User: Which surface does this minibinder cover on its target, the peptidase A9 domain of the Pro-Pol polyprotein from simian foamy virus type 3?

Target: MDPLQLLQPLEAEIKGTKLKAHWDSGATITCVPQAFLEEEVPIKNIWIKTIHGEKEQPVYYLTFKIQGRKVEAEVISSPYDYILVSPSDIPWLMKKPLQLTTLVPLQEYEERLLKQTMLTGSYKEKLQSLFLKYDALWQHWEN

Starting binder: SVLDEMYKMILDFFDLLSGLSSEEFYENLEKLLKIHEKISDKQNELIKGLNPEEKAKAYEILEFNIVAFYNLVALVKKKAAQ

Computed backbone of the complex, before any changes:
């Protein structure tokens, strides 16, 4: 299962056009489809590490909406037709569920998190320990 | 460190929850939601001072905080509806 399917997609709007957005804890900068950047002038360039290597990317300043709320952010181009949102650009969503919550399959969430985590060493072990505590509490309350 | 503090906040909150039955959790849900929101607010504040690489790590911890808690909320609501 695609880990992004466990997090309900966000509703977004750029320059009057409605589209979907997905947030990702590993996204250090928000990515926006190139079509929305054609009229924009880059404010700077940055080097971006990807799974395919490092590339220099122009950075743009853009105003758009996520869940009906205005966002002003530095963004780069994305090859996808949706916004990949950095959590740093939507802090109001990082404290409450994005929609009425459905149960998340624990095994699939743990697999996604551990496979994609940027945490290493003792912090990765602490995250695994938190999963064990969550699972134990869940089992206790379920039974 | 900021990451250590964030982990401790989650651990302390789970220690509080571990002392409750699911029924006690449900009976106190509104209060617990407010406590969790304050924890999430503090974690967001701590993250603001981090460089981008450390922010990404910190947001993974915050994501766990949100996902884990709201899954417990969903479980308890499901049990209460039965």
């Amino acid at each position: 299962m695609d880990p992004l399917q466990l997090l309900q997609p966000l509703e977004a709007e750029i320059k009057g056009t409605k589209l979907k957005a997905h947030w990702d804890s590993g996204a250090t900068i928000t990515c926006v489809p190139q079509a929305f950047l054609e009229e924009e002038v880059p404010i700077k360039n940055i080097w971006i590490k990807t799974i395919h290597g490092e590339k220099e990317q122009p950075v743009y300043y853009l105003t758009f909406k996520i869940q009906g709320r205005k966002v002003e952010a530095e963004v780069i181009s994305s090859p996808y037709d949706y916004i990949l949102v950095s959590p740093s650009d939507i802090p109001w969503l990082m404290k409450k569920p994005l929609q009425l919550t459905t149960l998340v399959p624990l095994q699939e969430y743990e697999e996604r998190l551990l496979k994609q985590t940027m945490l290493t060493g003792s912090y990765k072990e602490k995250l695994q320990s938190l999963f064990l505590k969550y699972d134990a509490l869940w089992q206790h309350w379920e039974n | 460190s900021v990451l250590d503090e964030m982990y401790k906040m989650i651990l302390d909150f789970f220690d509080l929850l571990s002392g409750l039955s699911s029924e006690e959790f449900y009976e106190n849900l509104e209060k617990l939601l407010k406590i969790h929101e304050k924890i999430s607010d503090k974690q967001n504040e701590l993250i603001k001072g981090l460089n981008p690489e450390e922010k990404a790590k910190a947001y993974e911890i915050l994501e766990f905080n949100i996902v884990a808690f709201y899954n417990l909320v969903a479980l308890v609501k499901k049990k209460a509806a039965q």

Model: Its three helices cover a largely hydrophobic surface. Helix 1 follows the target from Tyr123 to Trp141, helix 2 reaches Trp141 and Lys95, and helix 3 stretches from around Met118 past Tyr109 to Trp141. All structures and effects on binding here are computed, not measured, and may be mistaken.

User: The first trial is Phe25Val. What happens?

Model: Binder Phe25, in helix 2, rests against target Trp141. The swap is predicted to be tolerated. Valine still reaches the tryptophan, so a ring seems unnecessary. The parent sequence, meaning the best design so far, changes only with an improvement, so it stays.

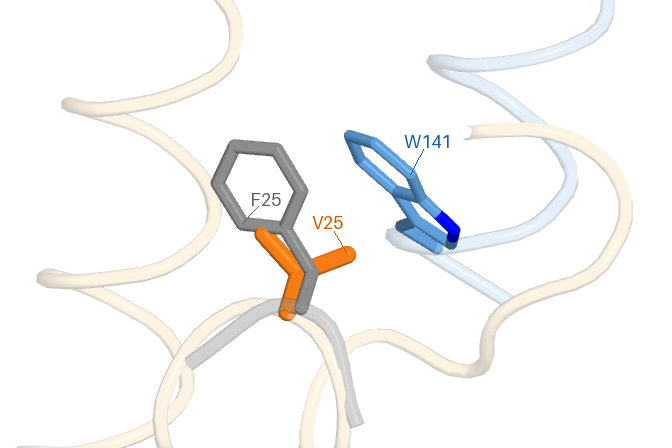
Phe25Val beside target Trp141, with the old side chain gray, the new one orange and target residues blue. Dashes in these pictures mark polar contacts in a single prediction; the discussion ignores those that don't recur across predictions.

User: What about Phe64Lys?

Model: Binder Phe64, in helix 3, nestles among target Leu127, Leu130 and Phe131. This variant is expected to be a weaker binder. It cannot be placed reliably on the target, but burying a charge among hydrophobic side chains is a likely cost.

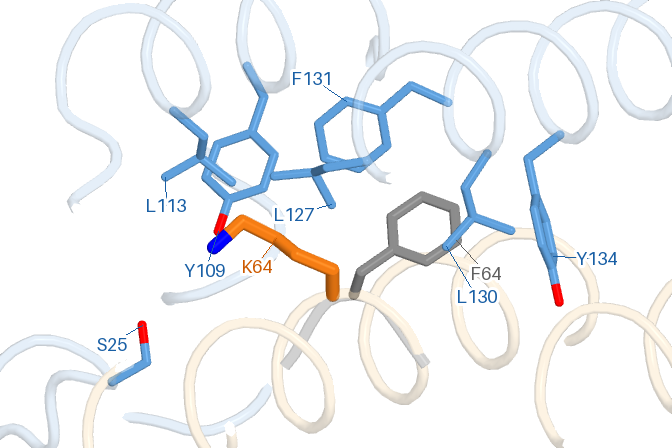
Phe64Lys with target Leu127, Leu130 and Phe131.

User: And Leu11Asp?

Model: Binder Leu11, in helix 1, lies against target Lys133. The swap is predicted to be advantageous and enters the parent sequence. Aspartate forms a salt bridge with the lysine, probably suiting this charged neighbour better than a hydrocarbon does.

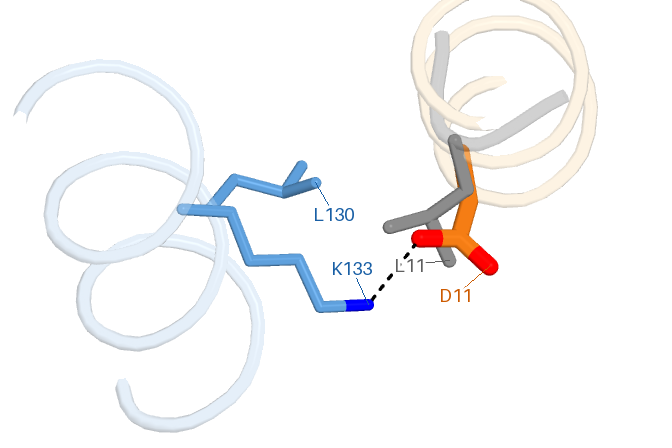
Leu11Asp with target Leu130 and Lys133.

User: How does Val67Ile fare?

Model: In helix 3, Val67 touches target Pro3 and Tyr109. Predicted binding is about the same, so valine stays. Isoleucine keeps Tyr109 and trades Pro3 for target Leu6, suggesting room for the extra carbon but little reward.

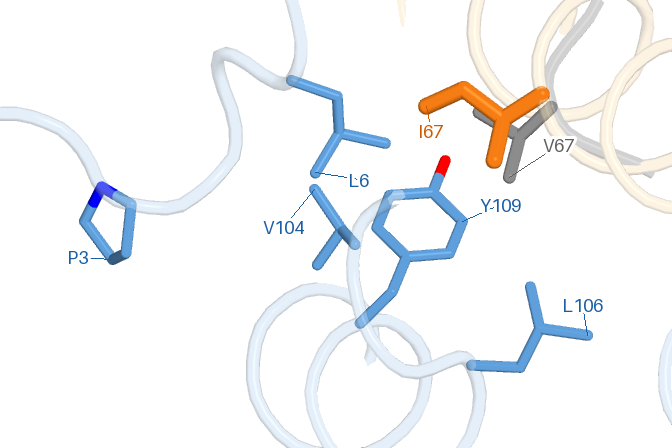
Val67Ile with target Pro3, Leu6 and Tyr109.

User: What if Ile10Leu and Glu37Gln come together?

Model: Binder Ile10, in helix 1, touches target Leu130, while Glu37, in helix 2, forms a salt bridge with target Lys95. The pair is predicted to be tolerated and is not carried forward. Leucine keeps its partner, whereas glutamine finds no lasting one, and binder Asp41 also loses its bridge to Lys95. Those charge pairs may contribute little.

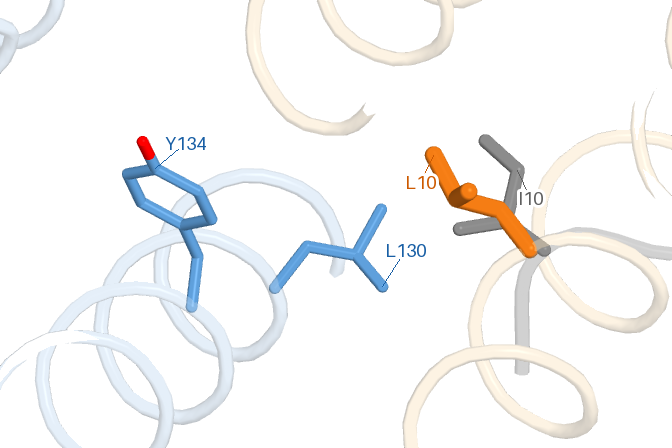
Ile10Leu with target Leu130 and Tyr134.

User: And Phe14Leu with Glu60Val?

Model: Binder Phe14, in helix 1, meets target Lys133, Tyr134 and Leu137. Glu60, in helix 3, hydrogen-bonds to target Thr117 and the Met118 backbone. The prediction is a probable loss, so neither is kept. Leucine retains only Lys133, and valine exchanges the hydrogen bonds for contact with target Ser25, Leu113 and Leu119. Either change could be responsible.

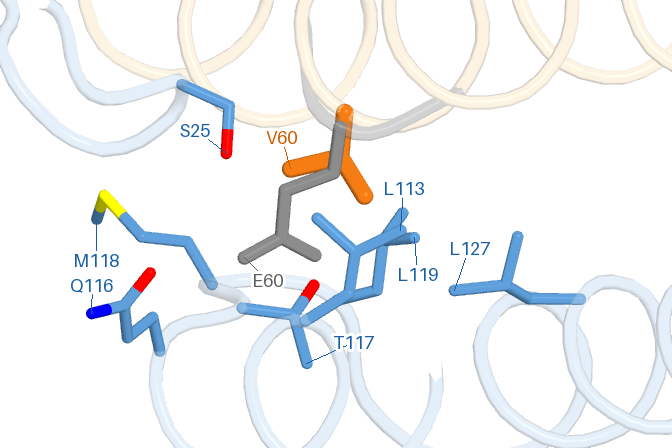
Glu60Val with target Ser25, Leu113, Thr117, Met118 and Leu119.

User: What does Asn71Glu do?

Model: Binder Asn71, in helix 3, hydrogen-bonds to the backbone of target Val104. The swap is predicted to be severely damaging, and no dependable bound arrangement emerges. Glutamate is longer, charged and unable to donate a hydrogen bond as an amide does, any of which might matter beside that backbone.

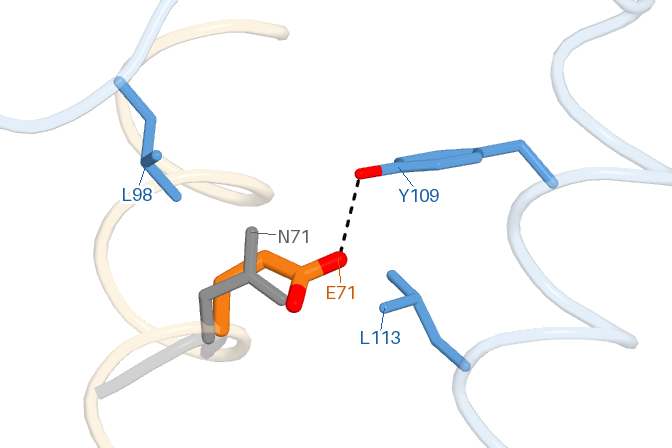
Asn71Glu, with the old binder laid onto the new pose, near target Leu98, Tyr109 and Leu113.

User: How about Glu63Asn?

Model: Binder Glu63, in helix 3, touches target Trp23 and hydrogen-bonds to Tyr109, close to the like charge of target Asp2. This trial gives a large predicted loss. The binder shifts, asparagine meets target Leu7 and Gln8, and binder Leu20 loses its backbone hydrogen bond to target Trp141. The short amide may favor partners that draw the whole interface out of position.

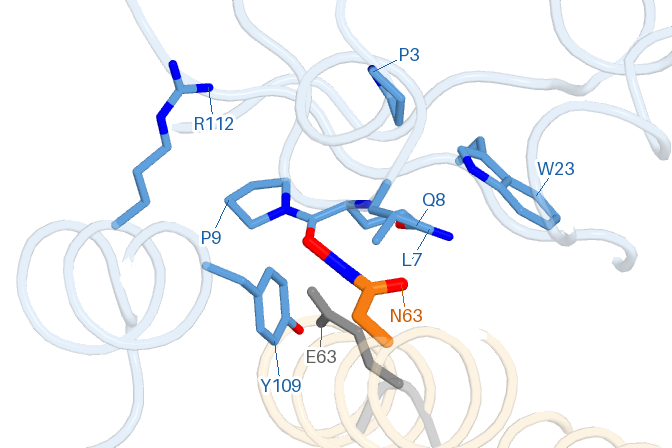
Glu63Asn with target Leu7, Gln8, Trp23 and Tyr109.

User: What does Phe25Val do now that the binder carries Asp11?

Model: Binder Phe25 still leans on target Trp141. Again the swap is predicted to be tolerated, and it is not adopted. Valine preserves that contact, apparently well enough in either background.

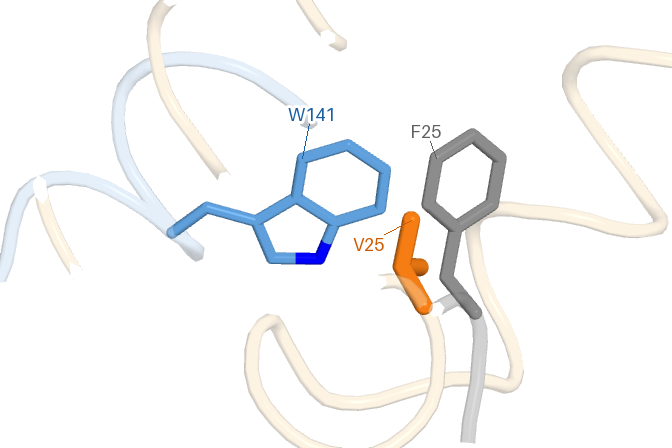
Phe25Val with target Trp141.

User: And Phe25Ala together with Leu72Phe?

Model: Both binder residues touch target Trp141, and Leu72, in helix 3, also meets target Tyr134 and Trp138. Little change in binding is predicted, and the parent sequence stands. Alanine still reaches Trp141, while the new ring keeps leucine's partners and adds target Leu137. This aromatic patch seems to accept the redistributed bulk.

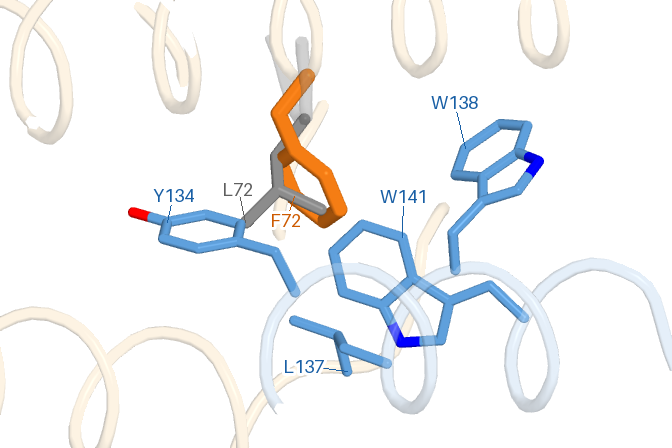
Leu72Phe with target Tyr134, Leu137, Trp138 and Trp141.

User: What about Leu72Phe alone?

Model: Binder Leu72 starts among the same target aromatics, but this time binder Phe25 remains. The variant is expected to be a far weaker binder, with no trustworthy placement on the target. Comparison with the previous trial suggests that alanine at 25 makes room for the new ring, whereas two phenylalanines crowd each other near Trp141.

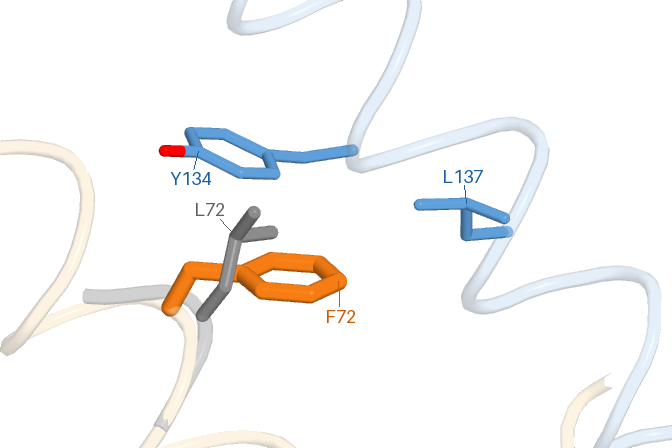
Leu72Phe, with the old binder laid onto the new pose, near target Tyr134 and Leu137.

User: How do Tyr7Phe and Phe14Ala fare together?

Model: In helix 1, Tyr7 lies among target Tyr123, Lys126, Leu127 and Leu130 and hydrogen-bonds to the Tyr123 backbone. Binder Phe14 covers target Lys133, Tyr134 and Leu137. The pair brings a predicted gain, and both join the parent sequence. Phe7 keeps the same neighbours without the hydrogen bond, and Ala14 touches only Tyr134. A more hydrophobic ring or reduced bulk may seat the helix better, but neither swap can be credited separately.

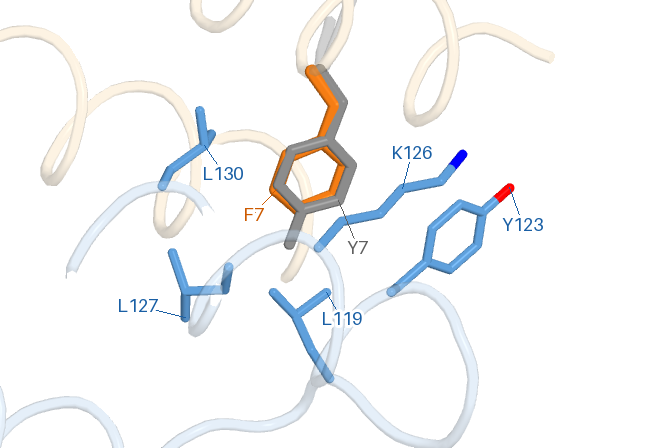
Tyr7Phe with target Tyr123, Lys126, Leu127 and Leu130.

User: What happens with Glu63Ile?

Model: Binder Glu63 now touches target Trp23 and hydrogen-bonds to Ser25 and Tyr109. Isoleucine is predicted to be tolerated, though it is not kept. It settles against target Leu4 and Met94, so hydrophobic contact may compensate for the missing hydrogen bonds. Losing the charge is therefore unlikely to explain the asparagine result by itself.

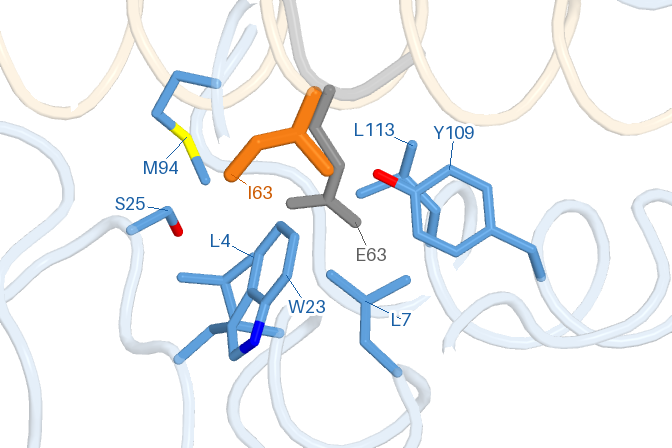
Glu63Ile with target Leu4, Trp23, Ser25, Met94 and Tyr109.

User: And Ile10Tyr?

Model: Binder Ile10 sits against target Leu130. Neither a gain nor a loss is predicted, so isoleucine remains. Tyrosine meets the same leucine, and its larger ring apparently finds nothing more to use.

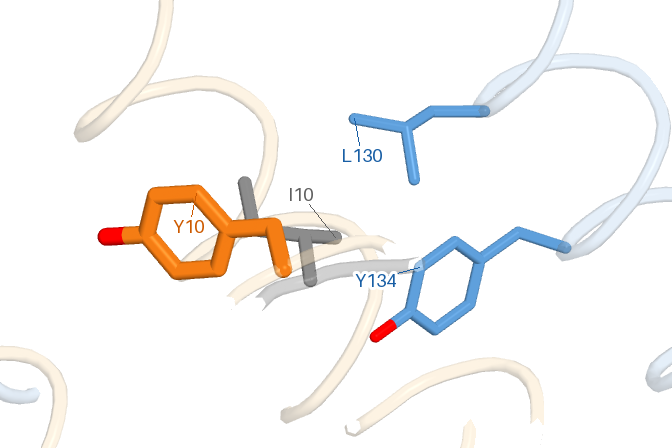
Ile10Tyr with target Leu130 and Tyr134.

User: What about Lys79Tyr?

Model: Near the end of helix 3, Lys79 lies along target Trp141 and hydrogen-bonds to its backbone. The swap is predicted to be tolerated, leaving the parent sequence unchanged. Tyrosine makes similar contacts with target Glu142 instead, plausibly an even exchange.

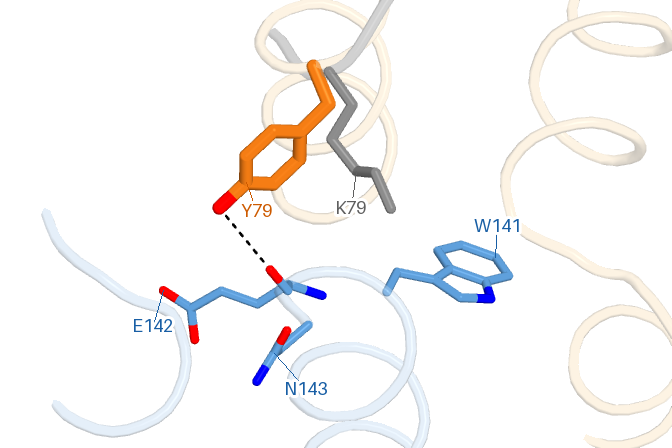
Lys79Tyr with target Trp141, Glu142 and Asn143.

User: How does Glu63Leu do?

Model: Binder Glu63 again starts beside target Trp23, bonded to Ser25 and Tyr109. The variant is expected to bind about equally well, and glutamate stays. Leucine touches target Leu4 and Trp23, and like isoleucine it probably substitutes hydrophobic packing for polar bonds.

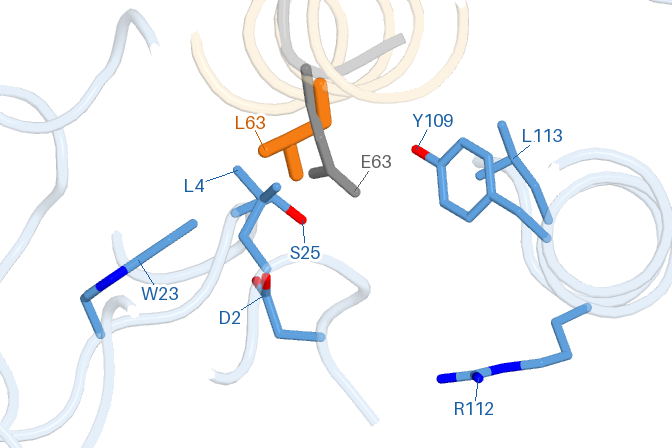
Glu63Leu with target Leu4, Trp23, Ser25 and Tyr109.

User: And Ala56Lys?

Model: Early in helix 3, Ala56 touches target Met118. Lysine is predicted to be tolerated but is not carried forward. It keeps Met118 and reaches target Thr28, perhaps leaving its charged tip in water at little cost.

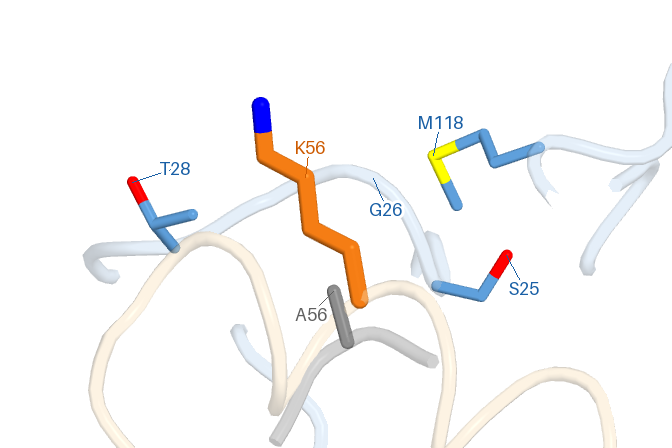
Ala56Lys with target Thr28 and Met118.

User: What does Lys57Met do?

Model: Binder Lys57, also in helix 3, rests on target Leu119. Predicted binding holds steady, as does the parent sequence. Methionine touches the same leucine, suggesting that lysine's hydrocarbon stem already supplies what this contact needs.

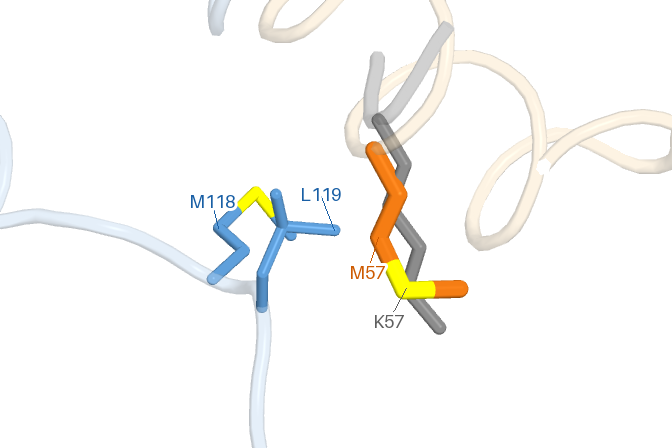
Lys57Met with target Met118 and Leu119.

User: How about Ser40Val?

Model: Binder Ser40, in helix 2, only grazes target Lys95. This variant is expected to be a stronger binder and becomes the parent sequence. Valine sits against the lysine, probably offering its hydrocarbon stem a better surface than small, polar serine does. Elsewhere, binder Phe64 gains contact with target Leu113.

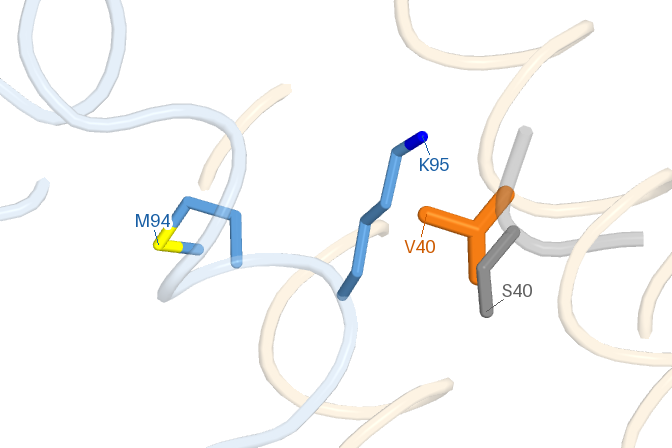
Ser40Val with target Met94 and Lys95.

User: Which design is best overall?

Model: The one carrying Tyr7Phe, Leu11Asp, Phe14Ala and Ser40Val. It is expected to be a far stronger binder than the start, with moderate confidence in its modelled interface.

Its sequence: SVLDEMFKMIDDFADLLSGLSSEEFYENLEKLLKIHEKIVDKQNELIKGLNPEEKAKAYEILEFNIVAFYNLVALVKKKAAQ

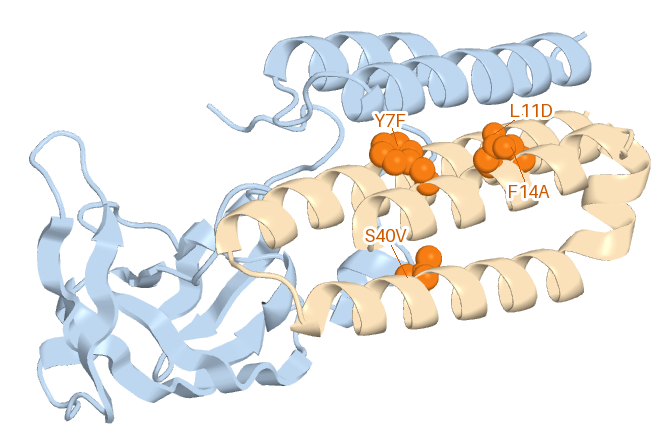
The final complex, target pale blue and binder pale orange, with side chains that differ from the start as orange spheres.

User: What does this target want from a binder?

Model: The predictions favor a hydrophobic core, with binder Phe7 and Phe64 against target Leu127 and Leu130, and binder Leu72 among target Tyr134, Trp138 and Trp141. Around it, they favor an acid at binder position 11 for target Lys133 and a small hydrophobic side chain at 40 for target Lys95. Alanine at 14 is supported only in combination with Phe7.

They also favor keeping binder Asn71 and, less certainly, Glu60 with its hydrogen bonds to the target's Thr117 and Met118. Binder position 63 accepts glutamate, isoleucine or leucine, while 10, 25, 56, 57, 67 and 79 accept the alternatives tried without benefit. They argue against lysine at 64, glutamate at 71, asparagine at 63, and phenylalanine at 72 while Phe25 is still in place.